The binder covered a patch of β-strands on the target, a PRC-barrel domain-containing protein from unclassified Euryarchaeota, together with short helical segments and the C-terminal tail of the chain shown. It was a 73-residue minibinder that met this surface with its first two helices.

Target sequence: MARDPWLASGSARGPKSFKYAALVRPRVRAPRGPGRLGGRSAMAHRGPSIVGRSVVDSEGTEIGYVSREEPDFLVIGEGATGRLRLGRRFVQRIEDRVVLRGTALEMFTGLNVLDAQGEFVGIVRDTVEADDVLDSFIVEDEKGEMVNVMLEDVRSIGDWLELSVAQDALYEGG

Starting binder sequence: MDDIEKMPQAPRLLNRYLDENYGSRLSMAIVKEVMLYFKSEIERYFREGLPVTESAVNRIGEEGVQRAIRISQ

Folding the sequences together gives this model.
Amino acid sequence: MARDPWLASGSARGPKSFKYAALVRPRVRAPRGPGRLGGRSAMAHRGPSIVGRSVVDSEGTEIGYVSREEPDFLVIGEGATGRLRLGRRFVQRIEDRVVLRGTALEMFTGLNVLDAQGEFVGIVRDTVEADDVLDSFIVEDEKGEMVNVMLEDVRSIGDWLELSVAQDALYEGG
Amino acid sequence: MDDIEKMPQAPRLLNRYLDENYGSRLSMAIVKEVMLYFKSEIERYFREGLPVTESAVNRIGEEGVQRAIRISQ
Repeated sequence: MARDPWLASGSARGPKSFKYAALVRPRVRAPRGPGRLGGRSAMAHRGPSIVGRSVVDSEGTEIGYVSREEPDFLVIGEGATGRLRLGRRFVQRIEDRVVLRGTALEMFTGLNVLDAQGEFVGIVRDTVEADDVLDSFIVEDEKGEMVNVMLEDVRSIGDWLELSVAQDALYEGG
Repeated sequence: MDDIEKMPQAPRLLNRYLDENYGSRLSMAIVKEVMLYFKSEIERYFREGLPVTESAVNRIGEEGVQRAIRISQ
């Protein structure tokens, strides 16, 4: 049955959320060009690069696009700043898209949240998805307040969810 | 300044509004409904070329809360 209009409604083929629109234009360029250096993306005898592939949870909710690979993480997003480092342990399989082991809700609920200074913020309790794109987390702080944490404020998701900002910044408009 | 991705201020302003006016009184379900309504309204503001001011955020936030409460009943 169709969901009510305030939930991520379902113009499924229409424009994505404003976050998705920004993610569709990644700044993924191979600054050194292919074939120039051994041991990197230029090695034709290795499998194809996954840079540029979308990352989706097990039900197709888009997290973002791979911008770089690291040994223990896939780096998702644009440029050097604001990138999300997603632990490889969440990856189930890599096809035309990178498919994660579970839904965003299943994988990330219960993770401790630390701010950029390493201070405890709270625990992930829920995810917010708009137009089949992961938008934000709902985090319960020590006082029981539910705080919305936008995906762009998250630096890494691994054994914990680490923010790129201090906790106070979650409430600052500027 | 026009690109919402460069301007995370609106969701942070909403966090402040909800913190100041409701604190921990809103359930997780209500806050989630507010976030969904807020995202939909912000997208509409961009389509229509309307400025996303703090007063607009506060109004959308309050509308979202009241809407979410009505729906939960």

All structures and binding outcomes described here were computed predictions, and none was measured experimentally. Each mutant was made from, and compared with, the best binder so far, termed the current lead.

## Mutant 1: Arg12His/Lys39Arg

Binder Arg12, in helix 1, formed a salt bridge with target Asp153, hydrogen-bonded to the Ala169 backbone and lay against Met150, Leu170, Tyr171 and Glu172. Binder Lys39, in helix 2, paired with target Asp135 and touched target Phe18. Judged against the starting design, the mutant's predicted hold on the target was looser. It could not be placed reliably on the target, and the effects of the two substitutions could not be separated.

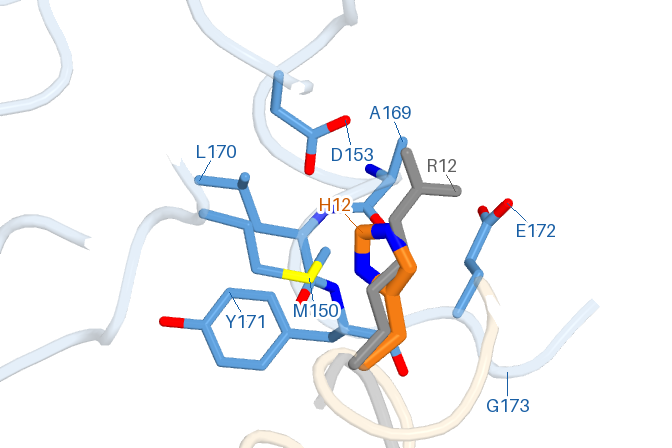
Arg12His overlaid on the earlier pose, with the old side chain in gray, the new one in orange and target residues, including Asp153, Ala169 and Tyr171, in blue. The close-ups each come from a single predicted structure, whose polar contacts are dashed; the description keeps to bonds found in a majority of the models.

## Mutant 2: Glu5Tyr/Arg12His

Arg12His was next combined with a substitution at binder Glu5, a helix 1 residue with no stable target contact. For predicted binding, the pair was detrimental. No dependable binding geometry emerged, although the substitution shared with mutant 1 pointed to position 12.

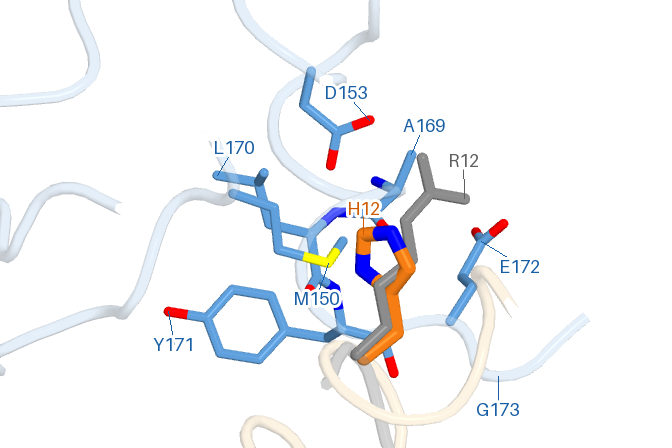
Arg12His from this double mutant, overlaid on the earlier pose beside target Met150, Asp153 and Ala169 to Gly173.

## Mutant 3: Met35Val

Binder Met35, in helix 2, rested against target Asn148. As a result of Met35Val, predicted affinity decreased. The mutant's placement was uncertain, so contacts could not explain the loss. The shorter, β-branched valine may have given up packing or helix stability that the starting design could not spare.

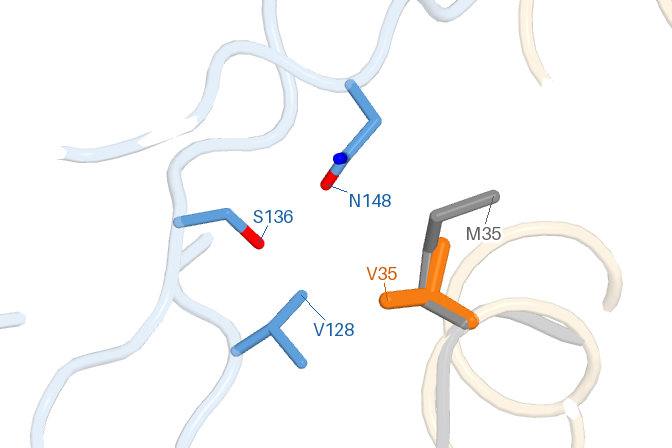
Met35Val overlaid on the earlier pose, with target Val128, Ser136 and Asn148.

## Mutant 4: Arg12His

This mutant replaced only the arginine that linked target Asp153 to the C-terminal segment. Its modelled hold was looser than that of the starting design, which remained the current lead. Again no reliable pose was obtained. Histidine is shorter and mostly uncharged, so this version of the interface probably depended on the reach or charge of arginine.

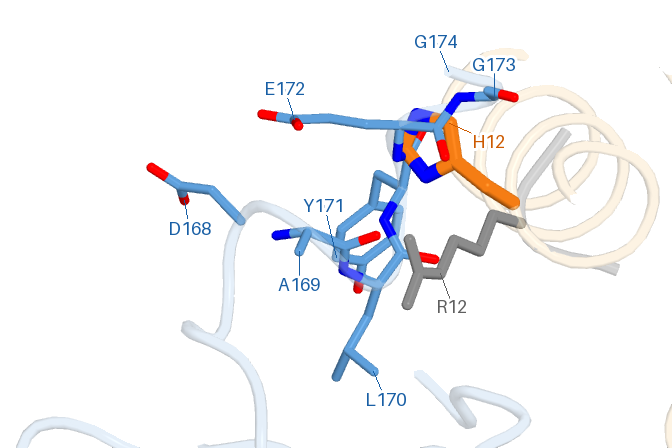
Arg12His alone, overlaid on the earlier pose beside target Asp168 to Gly174.

## Mutant 5: Asp19Arg

Binder Asp19, in helix 1, touched target Tyr171 and Glu145, placing two negative charges close together. For predicted binding, Asp19Arg was highly beneficial, and the mutant became the current lead. The binder shifted, and Arg19 lay against Tyr171 without forming a salt bridge to Glu145. The gain therefore seemed to come from relief of charge repulsion more than from any new attraction.

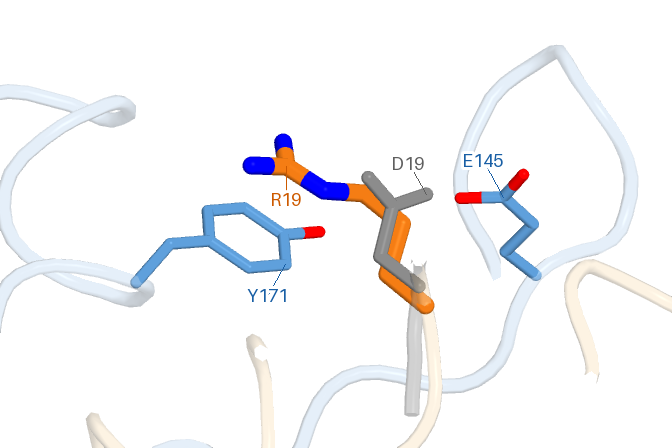
Asp19Arg with target Glu145 and Tyr171.

## Mutant 6: Pro8Arg/Met35Val

Binder Pro8, in helix 1, only grazed target Tyr20, while binder Met35 now contacted target Val128 and Asn148. As a result of the two substitutions, computed affinity increased, and both were carried forward.

In the shifted pose, Val35 kept the same partners, Arg8 just reached target Glu152 and Asp153, and binder Lys32 lost contact with target Ile138. Replacing proline may have steadied the helix while bringing positive charge toward an acidic patch. The earlier loss with Met35Val made Pro8Arg the likelier contributor, but the background differed and Pro8Arg was not tested alone.

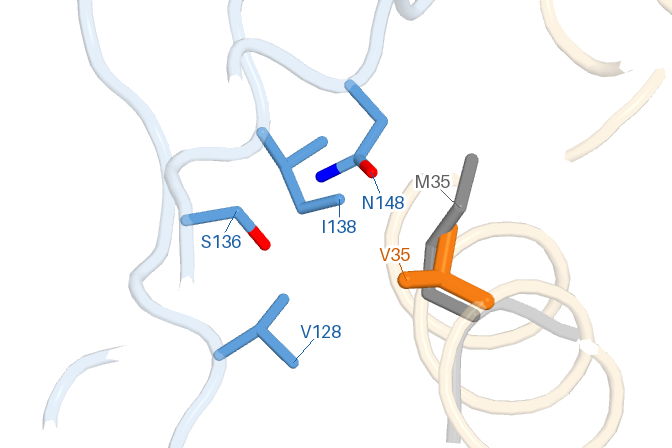
Met35Val with target Val128, Ser136, Ile138 and Asn148.

## Mutant 7: Glu43His

Binder Glu43, in helix 2, made marginal contact with target Phe18. Judged against the current lead, the mutant's predicted hold was neither firmer nor looser, and it was not retained. The pose moved, but histidine likewise only brushed Phe18, suggesting a peripheral position.

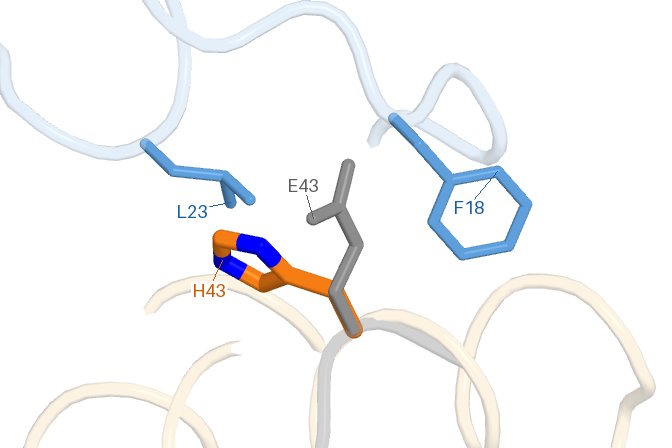
Glu43His near target Phe18 and Leu23, with the previous binder overlaid on the new pose.

## Mutant 8: Pro11Met/Met28Ala

Binder Pro11, in helix 1, sat against target Met150, and binder Met28, in helix 2, against target Arg125, Asp126 and Met146. For modelled binding, the pair was beneficial, and the mutant became the current lead.

Met11 stayed on Met150, whereas Ala28 kept only Met146. As the binder resettled, its Met7 and Arg8 gained contact with target Met150 and its Ile4 with target Glu152, while its Lys32 lost packing against target Asp126. A more regular helix 1 and less bulk on helix 2 may have let the binder's N-terminal end lie closer, but neither substitution could be credited separately.

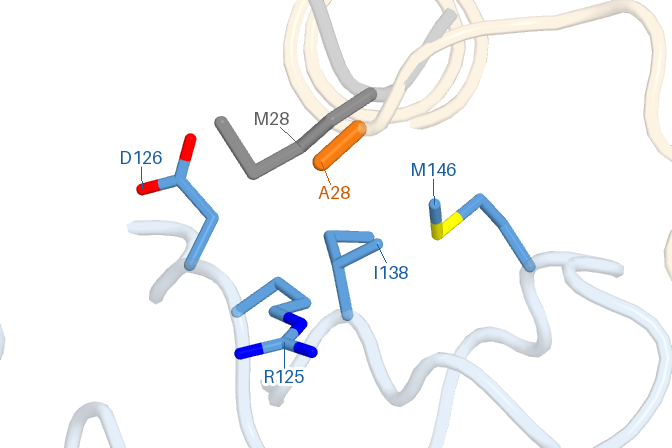
Met28Ala with target Arg125, Asp126, Ile138 and Met146.

## Mutant 9: Arg19Asn

Binder Arg19 leaned on target Tyr171. After Arg19Asn, predicted affinity held, and the current lead kept arginine. In a shifted pose, Asn19 preserved the Tyr171 contact and hydrogen-bonded to target Glu145. That a neutral amide served about as well supported the inference that avoiding negative charge here mattered more than supplying positive charge.

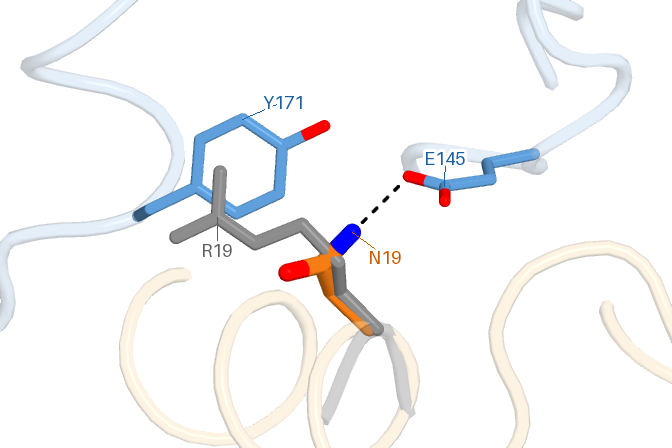
Arg19Asn with target Glu145 and Tyr171.

## Mutant 10: Asn15Thr/Val31Phe

Binder Asn15, in helix 1, hydrogen-bonded to the backbones of target Asn148 and Leu170 and contacted Val147, Asn148 and Tyr171. Binder Val31, in helix 2, lay on target Ile138 and Met146. Judged against the current lead, the mutant's predicted hold was far looser.

Thr15 still touched Val147 and Tyr171 but lacked the backbone hydrogen bonds, and Phe31 extended its contacts to Val147 and Asn148. The binder moved, and its Ile4, Met7 and Gln9 lost packing against target Glu152, Met150 and Gly173, respectively. New salt bridges from binder Arg19 to target Asp141 and Glu145 did not compensate, nor did contact between binder Met11 and target Asn148. The lost hydrogen bonds, displacement by the bulky ring, or both could have been responsible.

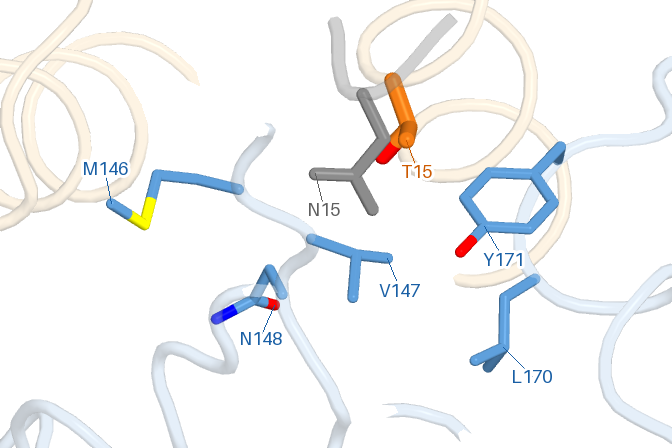
Asn15Thr with target Met146, Val147, Asn148, Leu170 and Tyr171.

## Mutant 11: Lys32Leu

Binder Lys32, in helix 2, formed salt bridges with target Asp126 and Glu129, hydrogen-bonded to the Thr127 backbone and touched Val128. For predicted binding, Lys32Leu was neutral, and it was not adopted. Leucine kept only the Val128 contact, and in the adjusted pose binder Met11 gained packing against target Asn148 as binder Asn15 lost it. The lysine's polar bonds may have added little net benefit, as is common when they compete with water.

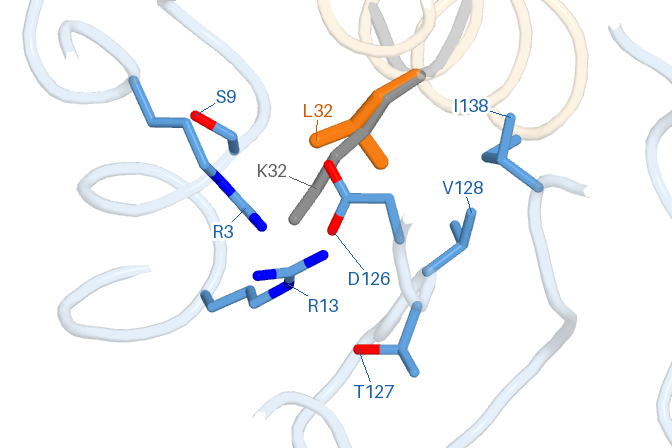
Lys32Leu near target Asp126, Thr127, Val128 and Ile138, with the previous binder overlaid on the new pose.

## Mutant 12: Gln9Gly/Val35Ser

Binder Gln9, in helix 1, touched target Gly173 and hydrogen-bonded to the Gly174 backbone, while binder Val35 contacted target Val128 and Asn148. With both substituted, computed affinity held, leaving the current lead unchanged. The pose shifted and Gly9 scarcely reached the tail, but Ser35 hydrogen-bonded to Asn148, which binder Met11 now also touched. These gains may have offset the losses, or the original contacts may have contributed little.

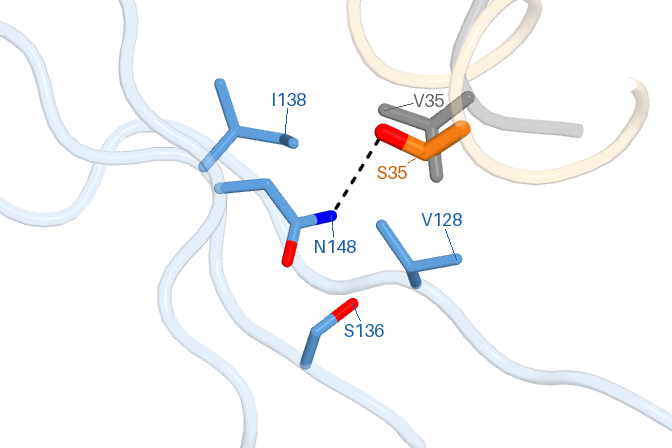
Val35Ser with target Val128, Ser136, Ile138 and Asn148.

## Mutant 13: Arg12Lys

In the current lead, binder Arg12 paired with target Asp153, hydrogen-bonded to the Ala169 backbone and ran alongside Ala169 to Glu172. The mutant's modelled hold was neither firmer nor looser, and arginine was retained. Lys12 lost the salt bridge but kept the other contacts and reached target Gly173, against which binder Gln9 no longer packed. The salt bridge thus appeared dispensable in this background.

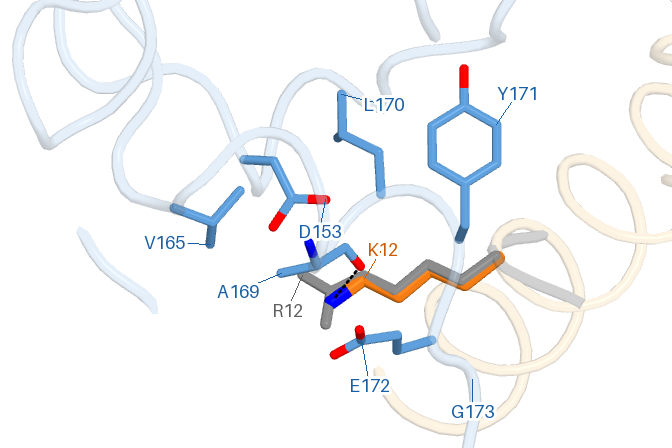
Arg12Lys with target Asp153, Val165 and Ala169 to Gly173.

## Mutant 14: Ile4Glu

Binder Ile4, near the start of helix 1, rested on target Glu152. For predicted binding, Ile4Glu was neutral, and it was not carried forward. Glu4 sat near the like charge of Glu152, and the shifted binder lost contact between its Met7 and target Met150. The contacts did not explain this tolerance, although a side chain at a helix end may escape repulsion more easily than one at position 19.

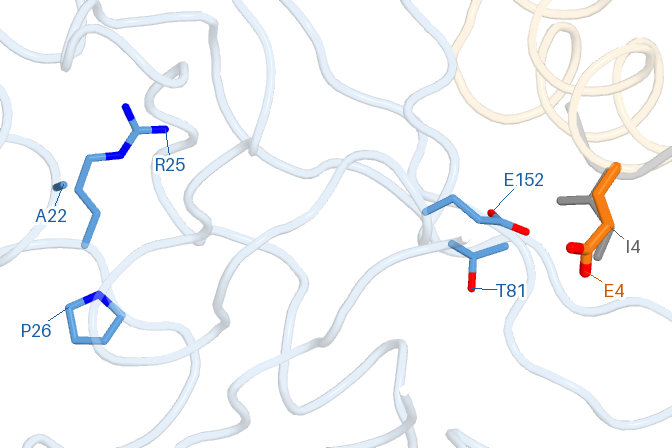
Ile4Glu with target residues including Arg25, Pro26 and Glu152.

## Mutant 15: Gln9Phe/Arg12Tyr

Aromatic residues replaced binder Gln9, which contacted target Gly173 and Gly174, and binder Arg12, which linked target Asp153 with Ala169 to Glu172. Predicted affinity held, and the current lead stood. In the altered pose, Phe9 lay on both glycines, while Tyr12 hydrogen-bonded to Asp153 and preserved the packing along Ala169 to Glu172. A large side chain with a polar tip apparently sufficed at position 12.

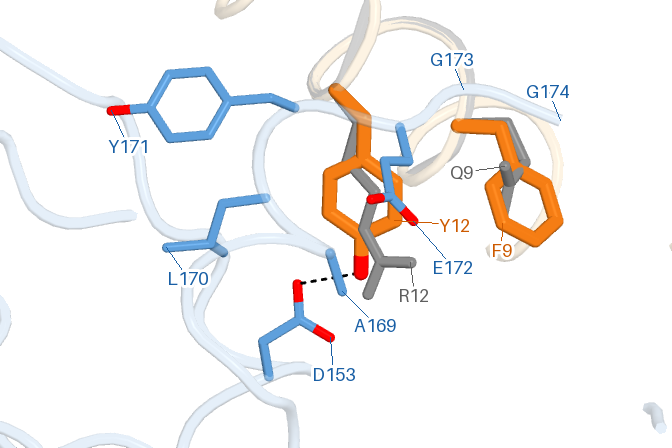
Gln9Phe/Arg12Tyr near target Asp153 and Ala169 to Gly174, with the previous binder overlaid on the new pose.

## Mutant 16: Arg12His

Arg12His was now made in the current lead, again removing the arginine that paired with target Asp153. Judged against that lead, the mutant's predicted hold was neither firmer nor looser, and it was not retained.

His12 hydrogen-bonded to Asp153 and to the backbones of target Ala169 and Glu172, and kept the packing along that segment. The pose shifted, and binder Gln9 lost its hydrogen bond to target Gly174. The contrast with mutant 4 suggested that the accumulated substitutions had reduced reliance on Arg12, perhaps partly because binder Arg8 also paired with Asp153 in the current lead.

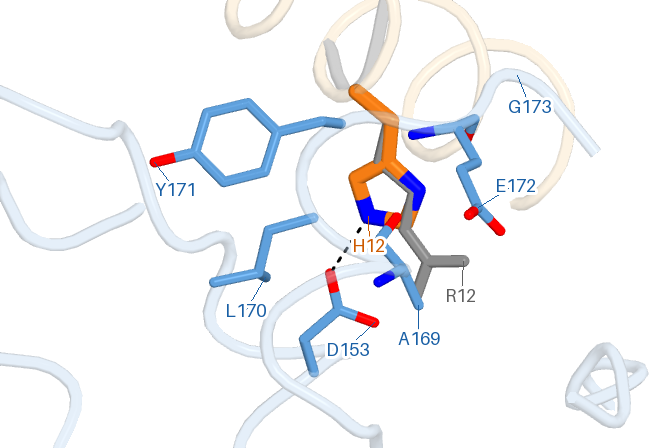
Arg12His with target Asp153 and Ala169 to Gly173.

## Final design

The best design overall was mutant 8, which carried Pro8Arg/Pro11Met/Asp19Arg/Met28Ala/Met35Val. It was predicted to bind far better than the starting design, and its interface was modelled with confidence.

Final binder sequence: MDDIEKMRQAMRLLNRYLRENYGSRLSAAIVKEVVLYFKSEIERYFREGLPVTESAVNRIGEEGVQRAIRISQ

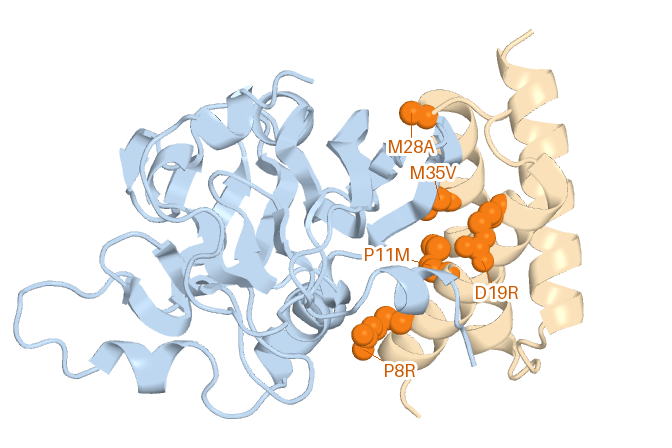
The final complex, with the target in pale blue, the binder in pale orange and side chains that differ from the start as orange spheres.

## Features favored by the predictions

On binder helix 1, the predictions favored a neutral or positive residue at position 19, beside target Glu145 and Tyr171. They also favored arginine at 8, near target Glu152 and Asp153, and methionine at 11, on target Met150, over the original prolines, although each was tested only in a pair. Position 12 suited a side chain able to hydrogen-bond while lying along target Ala169 to Glu172. Arginine, lysine, histidine and tyrosine (alongside Phe9) all served in the improved interface.

On binder helix 2, the best design placed compact nonpolar residues at 28, 31 and 35 against target Met146, Ile138, Val128 and Asn148, and paired Lys39 with target Asp135. Binder positions 4, 9, 32 and 43 tolerated the substitutions tried.

The predictions argued most strongly against aspartate at 19, and against losing the backbone hydrogen bonds of Asn15 while adding bulk at 31. Histidine at 12 and valine at 35 were disfavored in the starting design and accommodated only once the interface had been strengthened elsewhere in the models.